A binder for this site on a putative pre-16S rRNA nuclease from Pseudomonadota had to meet several kinds of chemistry at once. A helix presented arginines and an asparagine, which pay a price for losing their water unless other polar groups take its place. Beside it lay a nonpolar strand with backbone groups available for pairing, and nearby was the target's N-terminal tail. The structures described here, like every gain, loss and neutral effect, were computational estimates and not measurements.

The target sequence was: MPEALPKNIITLLGFDFGLKKIGVAVGKTVTGIASPLQRLDARDGAPQWGSIQQLIAEWQPQLLVVGYPLHMDGSEQEITKAAKRFGNRLAGRFQLPVVWVDERLSSYEAEQYLFGSKKNAQNDKLNLDSISAKLIIEQWLNEYLK

The starting design, a 73-residue minibinder, was: QLIPIAEPNILFVKDKNGIQWPLPPKEGDVLYDEETDEYYISEDSPVMKRAKELEKQGYEVIIDTDSDDVEIQ

This is the structural model for those sequences.
């Protein structure tokens, strides 16, 4: 048996990792919908762990979702290794499970999300990183809840 | 055998759904060297034995042993 028994996953936090900015979103399993949150600044590749601790304390998620950046041909980039380490440190430091989601299409879908709605025309681009995090959560929820 | 690790919570198991669960060390599993500011875990520790048992049950064991990585800014 794993150390932790399976838990009801009700709330997820998702992260679109970047060296300067980290997109953030919160998702709910009951609706299958995630909402973008204010992005976090990263100082020269160092995430603001205190801010992340505050998000986790506020939302009390049961699962963390991290984007997995790849070149379009599927090869790893230098940022891929940093994203892996970020996700492992999230899971270890906060003692929460983590999943990775392939980001190759999520940035493209975020742009389509903004182009496909007149609401996006009014509040576009302000949270593109966090919209990517929203789509990462929803991509995982769509697969997991089936 | 002692495995150097960057921080105490670097052992995980991944299940069939792709969820990576932390496998927390217990007291005594992780050794700390104050002179080098480095952590170590023994291959014979209870947490490592538990990881091996989970691996037999179909979990993938993940250990993040990178302590210093020039690829991280």
């Amino acid at each position: 048996m794993p150390e932790a028994l399976p838990k009801n996953i009700i709330t997820l936090l998702g992260f679109d990792f970047g060296l300067k900015k980290i997109g953030v979103a919160v998702g709910k399993t009951v609706t299958g919908i995630a909402s973008p949150l204010q992005r976090l600044d990263a100082r020269d590749g160092a995430p603001q762990w205190g801010s992340i601790q505050q998000l986790i304390a506020e939302w009390q998620p049961q699962l963390l979702v991290v984007g997995y950046p790849l070149h379009m041909d599927g090869s790893e980039q230098e940022i891929t290794k940093a994203a892996k380490r970020f996700g492992n440190r999230l899971a270890g430091r906060f003692q929460l499970p983590v999943v990775w989601v392939d980001e190759r299409l999520s940035s493209y879908e975020a742009e389509q999300y903004l182009f496909g709605s007149k609401k996006n025309a009014q509040n576009d681009k302000l949270n593109l990183d966090s919209i990517s995090a929203k789509l990462i959560i929803e991509q995982w929820l769509n697969e997991y809840l089936k | 055998q002692l495995i150097p690790i960057a921080e105490p919570n670097i052992l995980f198991v991944k299940d069939k759904n792709g969820i990576q669960w932390p496998l927390p060390p217990k007291e005594g599993d992780v050794l700390y060297d104050e002179e080098t500011d480095e952590y170590y875990i023994s291959e014979d520790s209870p947490v490592m034995k538990r990881a091996k048992e989970l691996e037999k049950q179909g979990y993938e064991v993940i250990i993040d042993t990178d302590s210093d990585d020039v690829e991280i800014q």

In the starting model, the binder's third strand met the target's strand through backbone hydrogen bonding between binder Gln20 and target Val98. Binder Phe12 rested on the target helix, while acidic loop residues reached the arginines. Each trial was compared with the parent sequence, meaning the best design up to that point.

Trial 1 changed Glu7 to Leu in a binder loop, where the glutamate had lain against target Arg89 and formed salt bridges with Arg89 and Arg93. The complex was predicted to form far less readily, and the replacement was discarded. Leucine found no lasting contact and the binder shifted, separating its Phe12 from target Gly92 and its Tyr59 from target Pro2. A shorter, wholly nonpolar side chain probably suited this arginine-rich surface poorly.

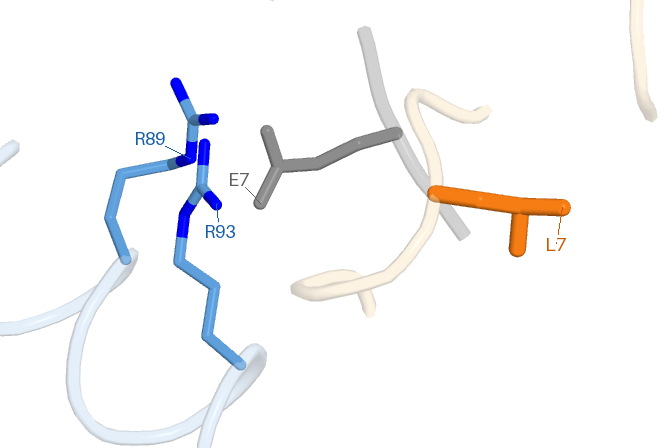
Glu7 to Leu is shown near target Arg89 and Arg93, with the old side chain gray, the new one orange and target residues blue. Each close-up shows one of several predicted models, with close polar atoms joined by dashes; some don't hold up in repeat predictions, and the text doesn't count them.

Trial 2 changed Gln57 to Met in the binder's helix, at a position with no persistent target contact. In the model, this left the binder no better or worse at binding, and glutamine stayed. Methionine also remained clear of the target, so the change in polarity presumably had little to act on.

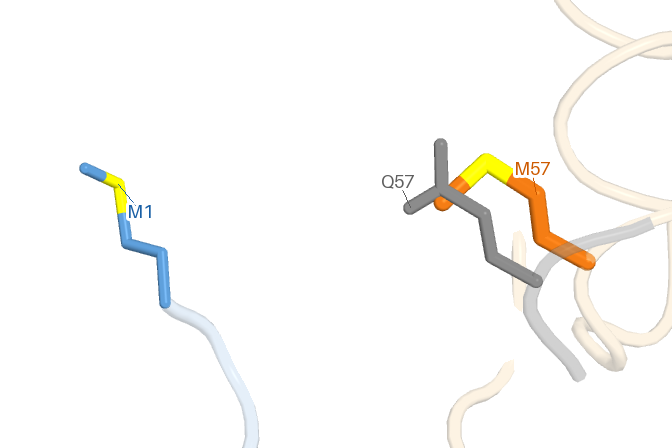
Gln57 to Met is shown with target Met1.

Trial 3 changed Lys26 to Ala, removing a charge from a binder loop residue that had not engaged the target. For predicted binding, the replacement was inconsequential and was not kept. Alanine made no contact either. Elsewhere, a salt bridge appeared between binder Asp64 and target Arg89 without any evident benefit.

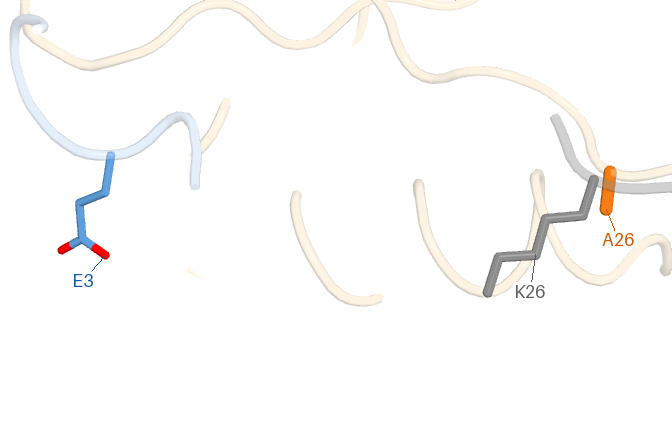
Lys26 to Ala is shown with target Glu3.

Trial 4 changed Leu23 to Met in the loop after the binder's third strand, where leucine had lacked a regular partner. The prediction improved, and the variant became the parent sequence. Methionine only grazed target Gln95, but binder Pro22 now rested on target Ala91 and binder Asp68 paired with target Arg89. The flexible, unbranched side chain may have let its neighbors settle, although its own contacts hardly explained the gain.

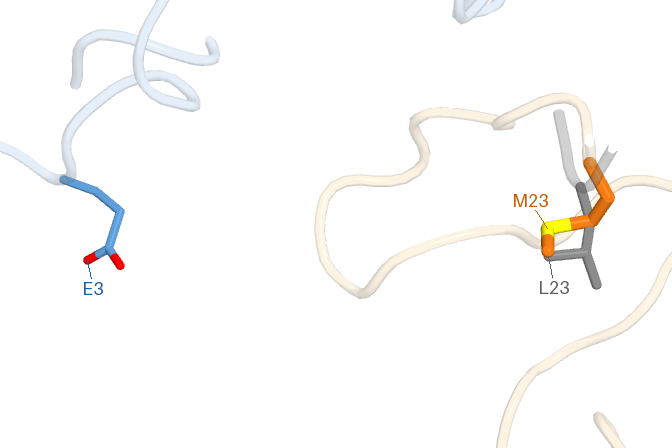
Leu23 to Met is shown with target Glu3.

Trial 5 changed Trp21 to Tyr in the binder's third strand, where the indole had lain on target Pro97. The complex was expected to form about as readily, and tryptophan was retained. Tyrosine covered the same proline, suggesting that the larger ring system offered no particular advantage.

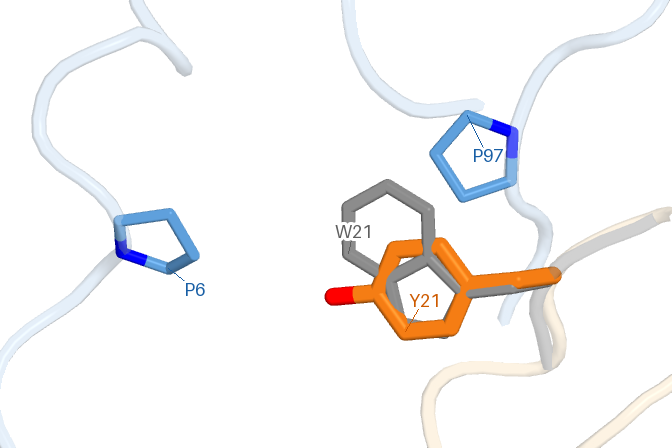
Trp21 to Tyr is shown with target Pro6 and Pro97.

Trial 6 changed Leu54 to Tyr in the binder's helix, where leucine had stood apart from the target. The modelled binder appeared worse at binding, and the parent sequence stood. Tyrosine reached target Met1 and Pro2 and hydrogen-bonded to the Met1 backbone. Meanwhile, the contacts gained with Met23 disappeared, and binder Asp66 paired with target Arg85. Touching a probably mobile chain end may have been worth little, but the contacts did not settle the cause.

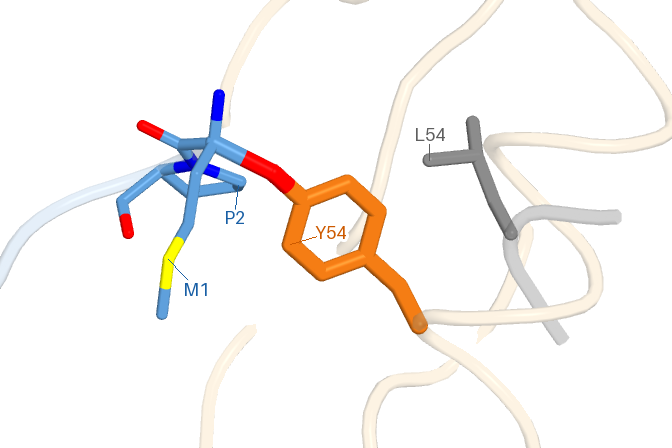
Leu54 to Tyr is shown with target Met1 and Pro2.

Trial 7 changed Ile10 to Gln, at a binder loop position that had held no stable contact. The replacement was computed to benefit binding and joined Met23 in the parent sequence. Glutamine lay against target Asn88 and Arg89, hydrogen-bonding to the backbone of the former and to the arginine. Its amide can both donate and accept hydrogen bonds, which probably let it use polar groups that isoleucine could not. The gain came even though the binder's Pro22 lost target Ala91 and its Asp68 lost target Arg89.

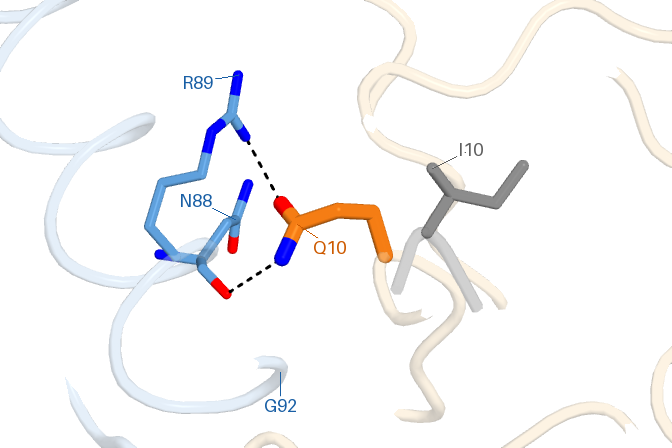
Ile10 to Gln is shown with target Asn88, Arg89 and Gly92.

Trial 8 combined Phe12 to Trp with Gly18 to Val, in the binder's second and third strands. Phenylalanine had covered target Asn88, Ala91 and Gly92, while glycine had just brushed target Val98 and Val99. The prediction was a large step back from the parent sequence, and both replacements were dropped. No reliable bound arrangement emerged, so new contacts could not be assigned. Added bulk may have crowded the interface, but this trial could not divide the blame.

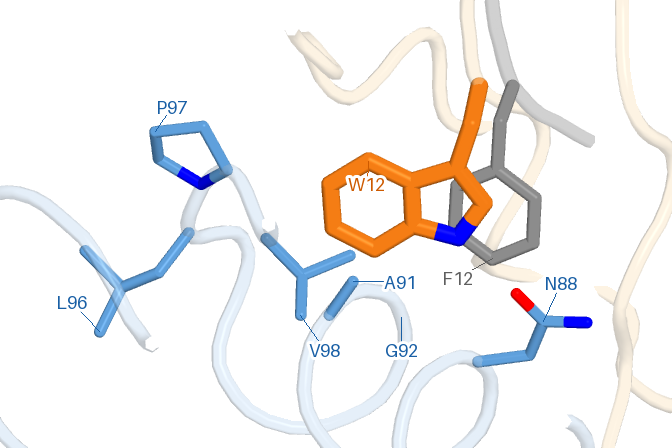
Phe12 to Trp, with the variant laid onto the parent's pose, is shown with target Asn88, Ala91, Gly92, Leu96, Pro97 and Val98.

Trial 9 changed binder Trp21 to Arg. In the current parent sequence, the indole touched target Leu5 and Pro97. The complex was predicted to form as readily as before, and the replacement was not adopted. Arginine instead lay against target Glu3 and hydrogen-bonded to the backbone of Glu3 and Ala4. Taken with the tyrosine result, this suggested a tolerant position, where polar contacts with the tail could stand in for aromatic packing.

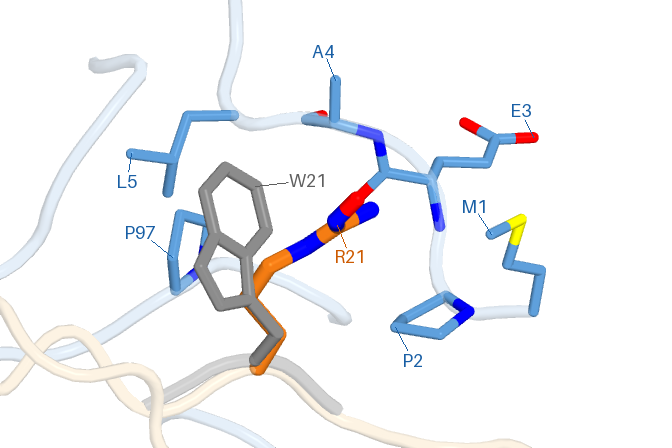
Trp21 to Arg is shown with target residues Met1 through Leu5 and Pro97.

Trial 10 changed binder Gln10 to Trp, replacing the amide that had hydrogen-bonded to target Arg89 and the Asn88 backbone. In this model the binder became much worse at binding, so glutamine remained. Tryptophan leaned on Arg89 but kept none of that hydrogen bonding, and binder Glu7 lost its salt bridges to target Arg89 and Arg93. As with the original isoleucine, hydrophobic bulk seemed a poor substitute for an amide, and the large ring may also have disturbed its neighbors.

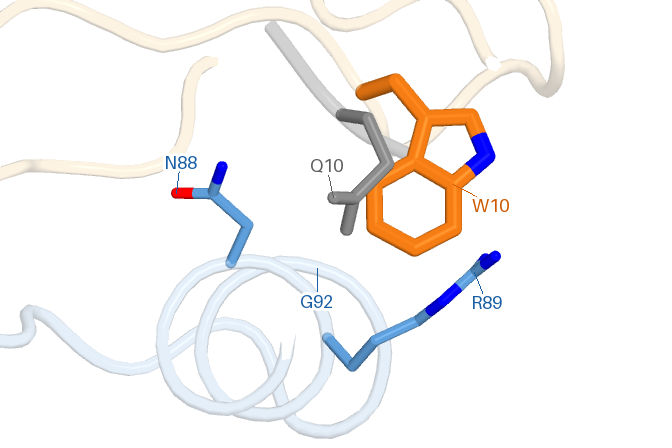
Gln10 to Trp is shown with target Asn88, Arg89 and Gly92.

Trial 11 combined Pro24 to Lys with Leu54 to Tyr. The binder's loop proline had touched target Gln95, whereas its helical leucine had no lasting partner. Together the replacements were beneficial for predicted binding, and both entered the parent sequence. Lysine kept the Gln95 contact, and tyrosine rested on target Pro2, this time without the Met1 hydrogen bond. Removing proline may have relaxed the loop, and aromatic rings often stack well on proline. Neither replacement could be credited alone, however, since Lys24 was not tested separately and Tyr54 had been unfavorable in an earlier parent.

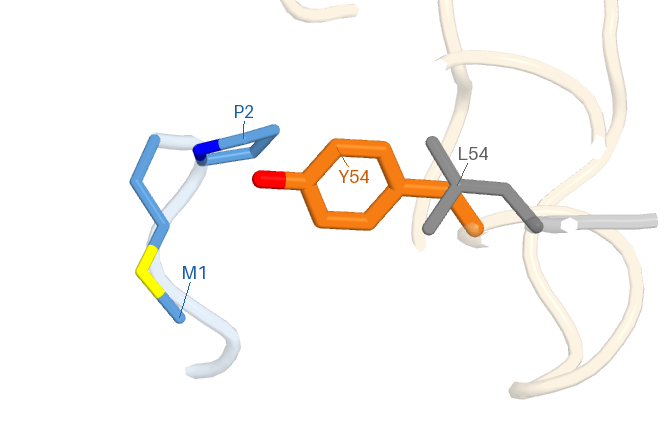
Leu54 to Tyr is shown with target Met1 and Pro2.

Trial 12 changed Ala6 to Pro in a binder loop, where alanine had only skimmed target Arg89. The computed result fell below the parent sequence, and alanine was kept. Proline sat more fully against Arg89, while binder Trp21 lost contact with target Glu3. A larger, more rigid residue may have interfered with the way this loop fitted around the arginine.

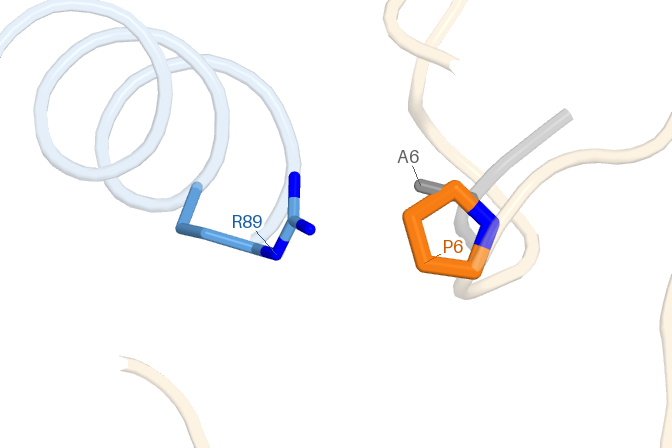
Ala6 to Pro is shown with target Arg89.

Trial 13 changed the same binder residue, Ala6, to Glu, placing an acid where the methyl group had just reached target Arg89. The complex was expected to form less readily, and the replacement was rejected. Glutamate formed salt bridges with target Arg85 and Arg89, but binder Gln10 and Asp64 both lost their hold on Arg89. The newcomer apparently competed for an arginine that already had partners. Both results at this position were consistent with a preference for a small side chain.

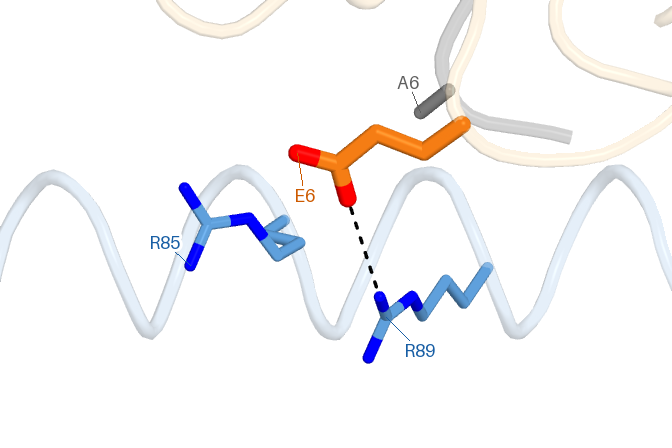
Ala6 to Glu is shown with target Arg85 and Arg89.

Trial 14 changed binder Phe12 to Trp alone, enlarging the ring that lay over target Asn88, Ala91 and Gly92. The binder appeared worse at binding in the model, and phenylalanine stayed. Tryptophan touched Asn88 and Ala91 but not Gly92, and binder Gln20 lost its hydrogen bond to target Asn88. The shallow patch formed by alanine and glycine probably fitted a phenyl ring better. Val18 may have deepened the loss in trial 8, although the parent sequences differed.

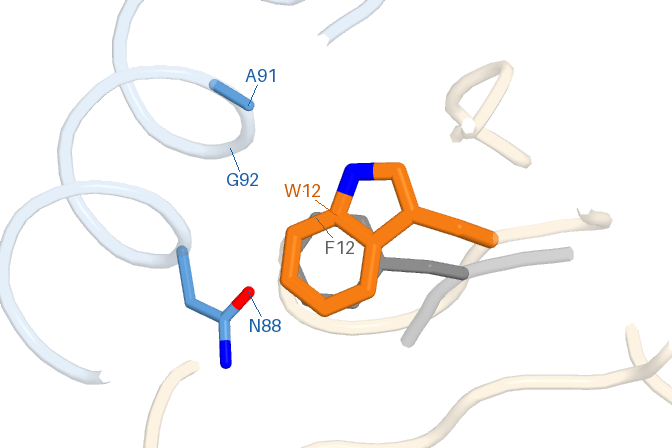
Phe12 to Trp is shown with target Asn88, Ala91 and Gly92.

Trial 15 changed binder Glu7 to Arg, reversing the charge that had paired with target Arg89 and Arg93. The effect on predicted binding was negligible, and glutamate was retained. The new arginine lay against Arg89 despite their like charges, while binder Asn9 gained a hydrogen bond to the target's Gly92 backbone and binder Asp68 touched target Arg85. The salt bridges thus seemed dispensable in this parent. Glutamate and arginine, unlike leucine, both offer an extended chain with a polar tip, which may have mattered more than charge. Gln10, absent in trial 1, may also have cushioned the change.

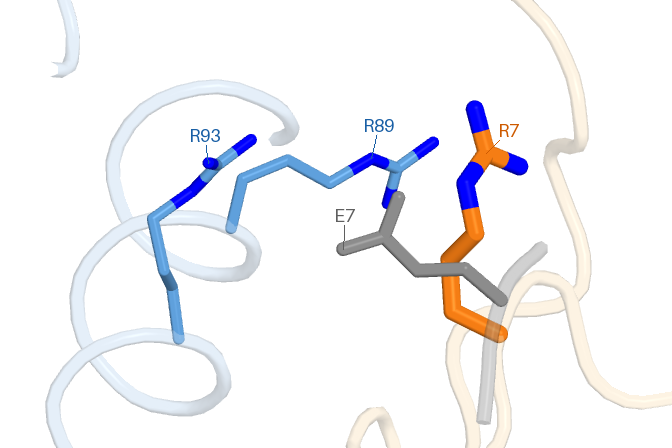
Glu7 to Arg is shown with target Arg89 and Arg93.

Trial 16 combined Gln20 to Met with Tyr59 to Lys. In the binder's third strand, glutamine had hydrogen-bonded to target Asn88, paired with the Val98 backbone and rested on Val98 and Trp100. The loop tyrosine had lightly touched target Pro2, Glu3 and Ala4. The prediction was a regression, and neither replacement was carried forward. Methionine preserved the backbone pairing and touched Asn88 and Val98, but lost the side-chain hydrogen bond and the Trp100 contact. Lysine only grazed Pro2. Losing the amide was a plausible cause, though the replacements were not separated.

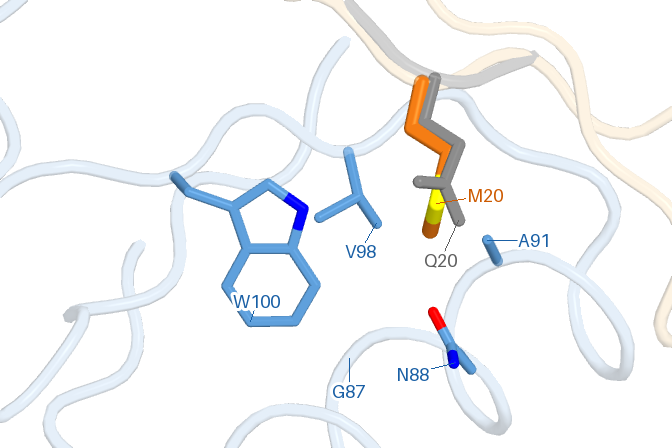
Gln20 to Met is shown with target Gly87, Asn88, Ala91, Val98 and Trp100.

The best design was therefore that of trial 11, carrying Ile10 to Gln, Leu23 to Met, Pro24 to Lys and Leu54 to Tyr. It was predicted to bind far better than the starting design, with a confidently modelled interface.

Its sequence was: QLIPIAEPNQLFVKDKNGIQWPMKPKEGDVLYDEETDEYYISEDSPVMKRAKEYEKQGYEVIIDTDSDDVEIQ

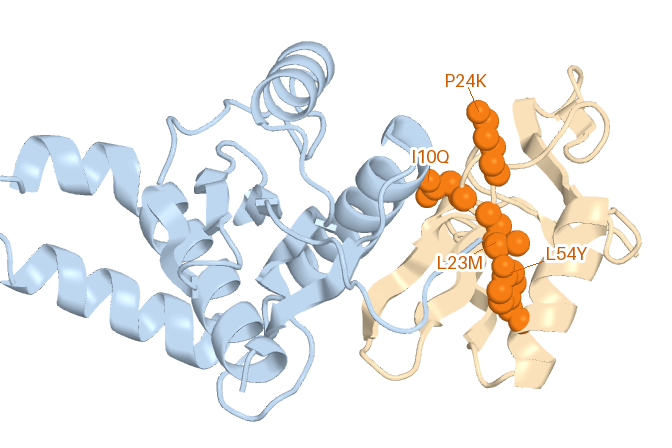
The final complex is shown with the target pale blue, the binder pale orange and the side chains that differ from the start as orange spheres.

The predictions favored a binder organized around the target's Asn88 and Arg89 and the adjoining strand. On the binder, this meant a hydrogen-bonding glutamine at position 10, a phenyl ring at 12 over target Ala91 and Gly92, and probably an amide at 20, whose backbone paired with target Val98. Position 7 accepted a long polar side chain of either charge, and position 6 did best with alanine. Binder Asp64 and Asp66 met target Arg89 and Arg85, and binder Pro22 covered target Ala91, Gln95 and Leu96, although these residues were never varied. At the binder's periphery, the models favored Met23 and the combination of Lys24 with Tyr54, while positions 21, 26 and 57 tolerated the replacements tried. They disfavored leucine at 7, tryptophan at 10 or 12, and proline or glutamate at 6, where added contact with the target came at the expense of interactions already in place.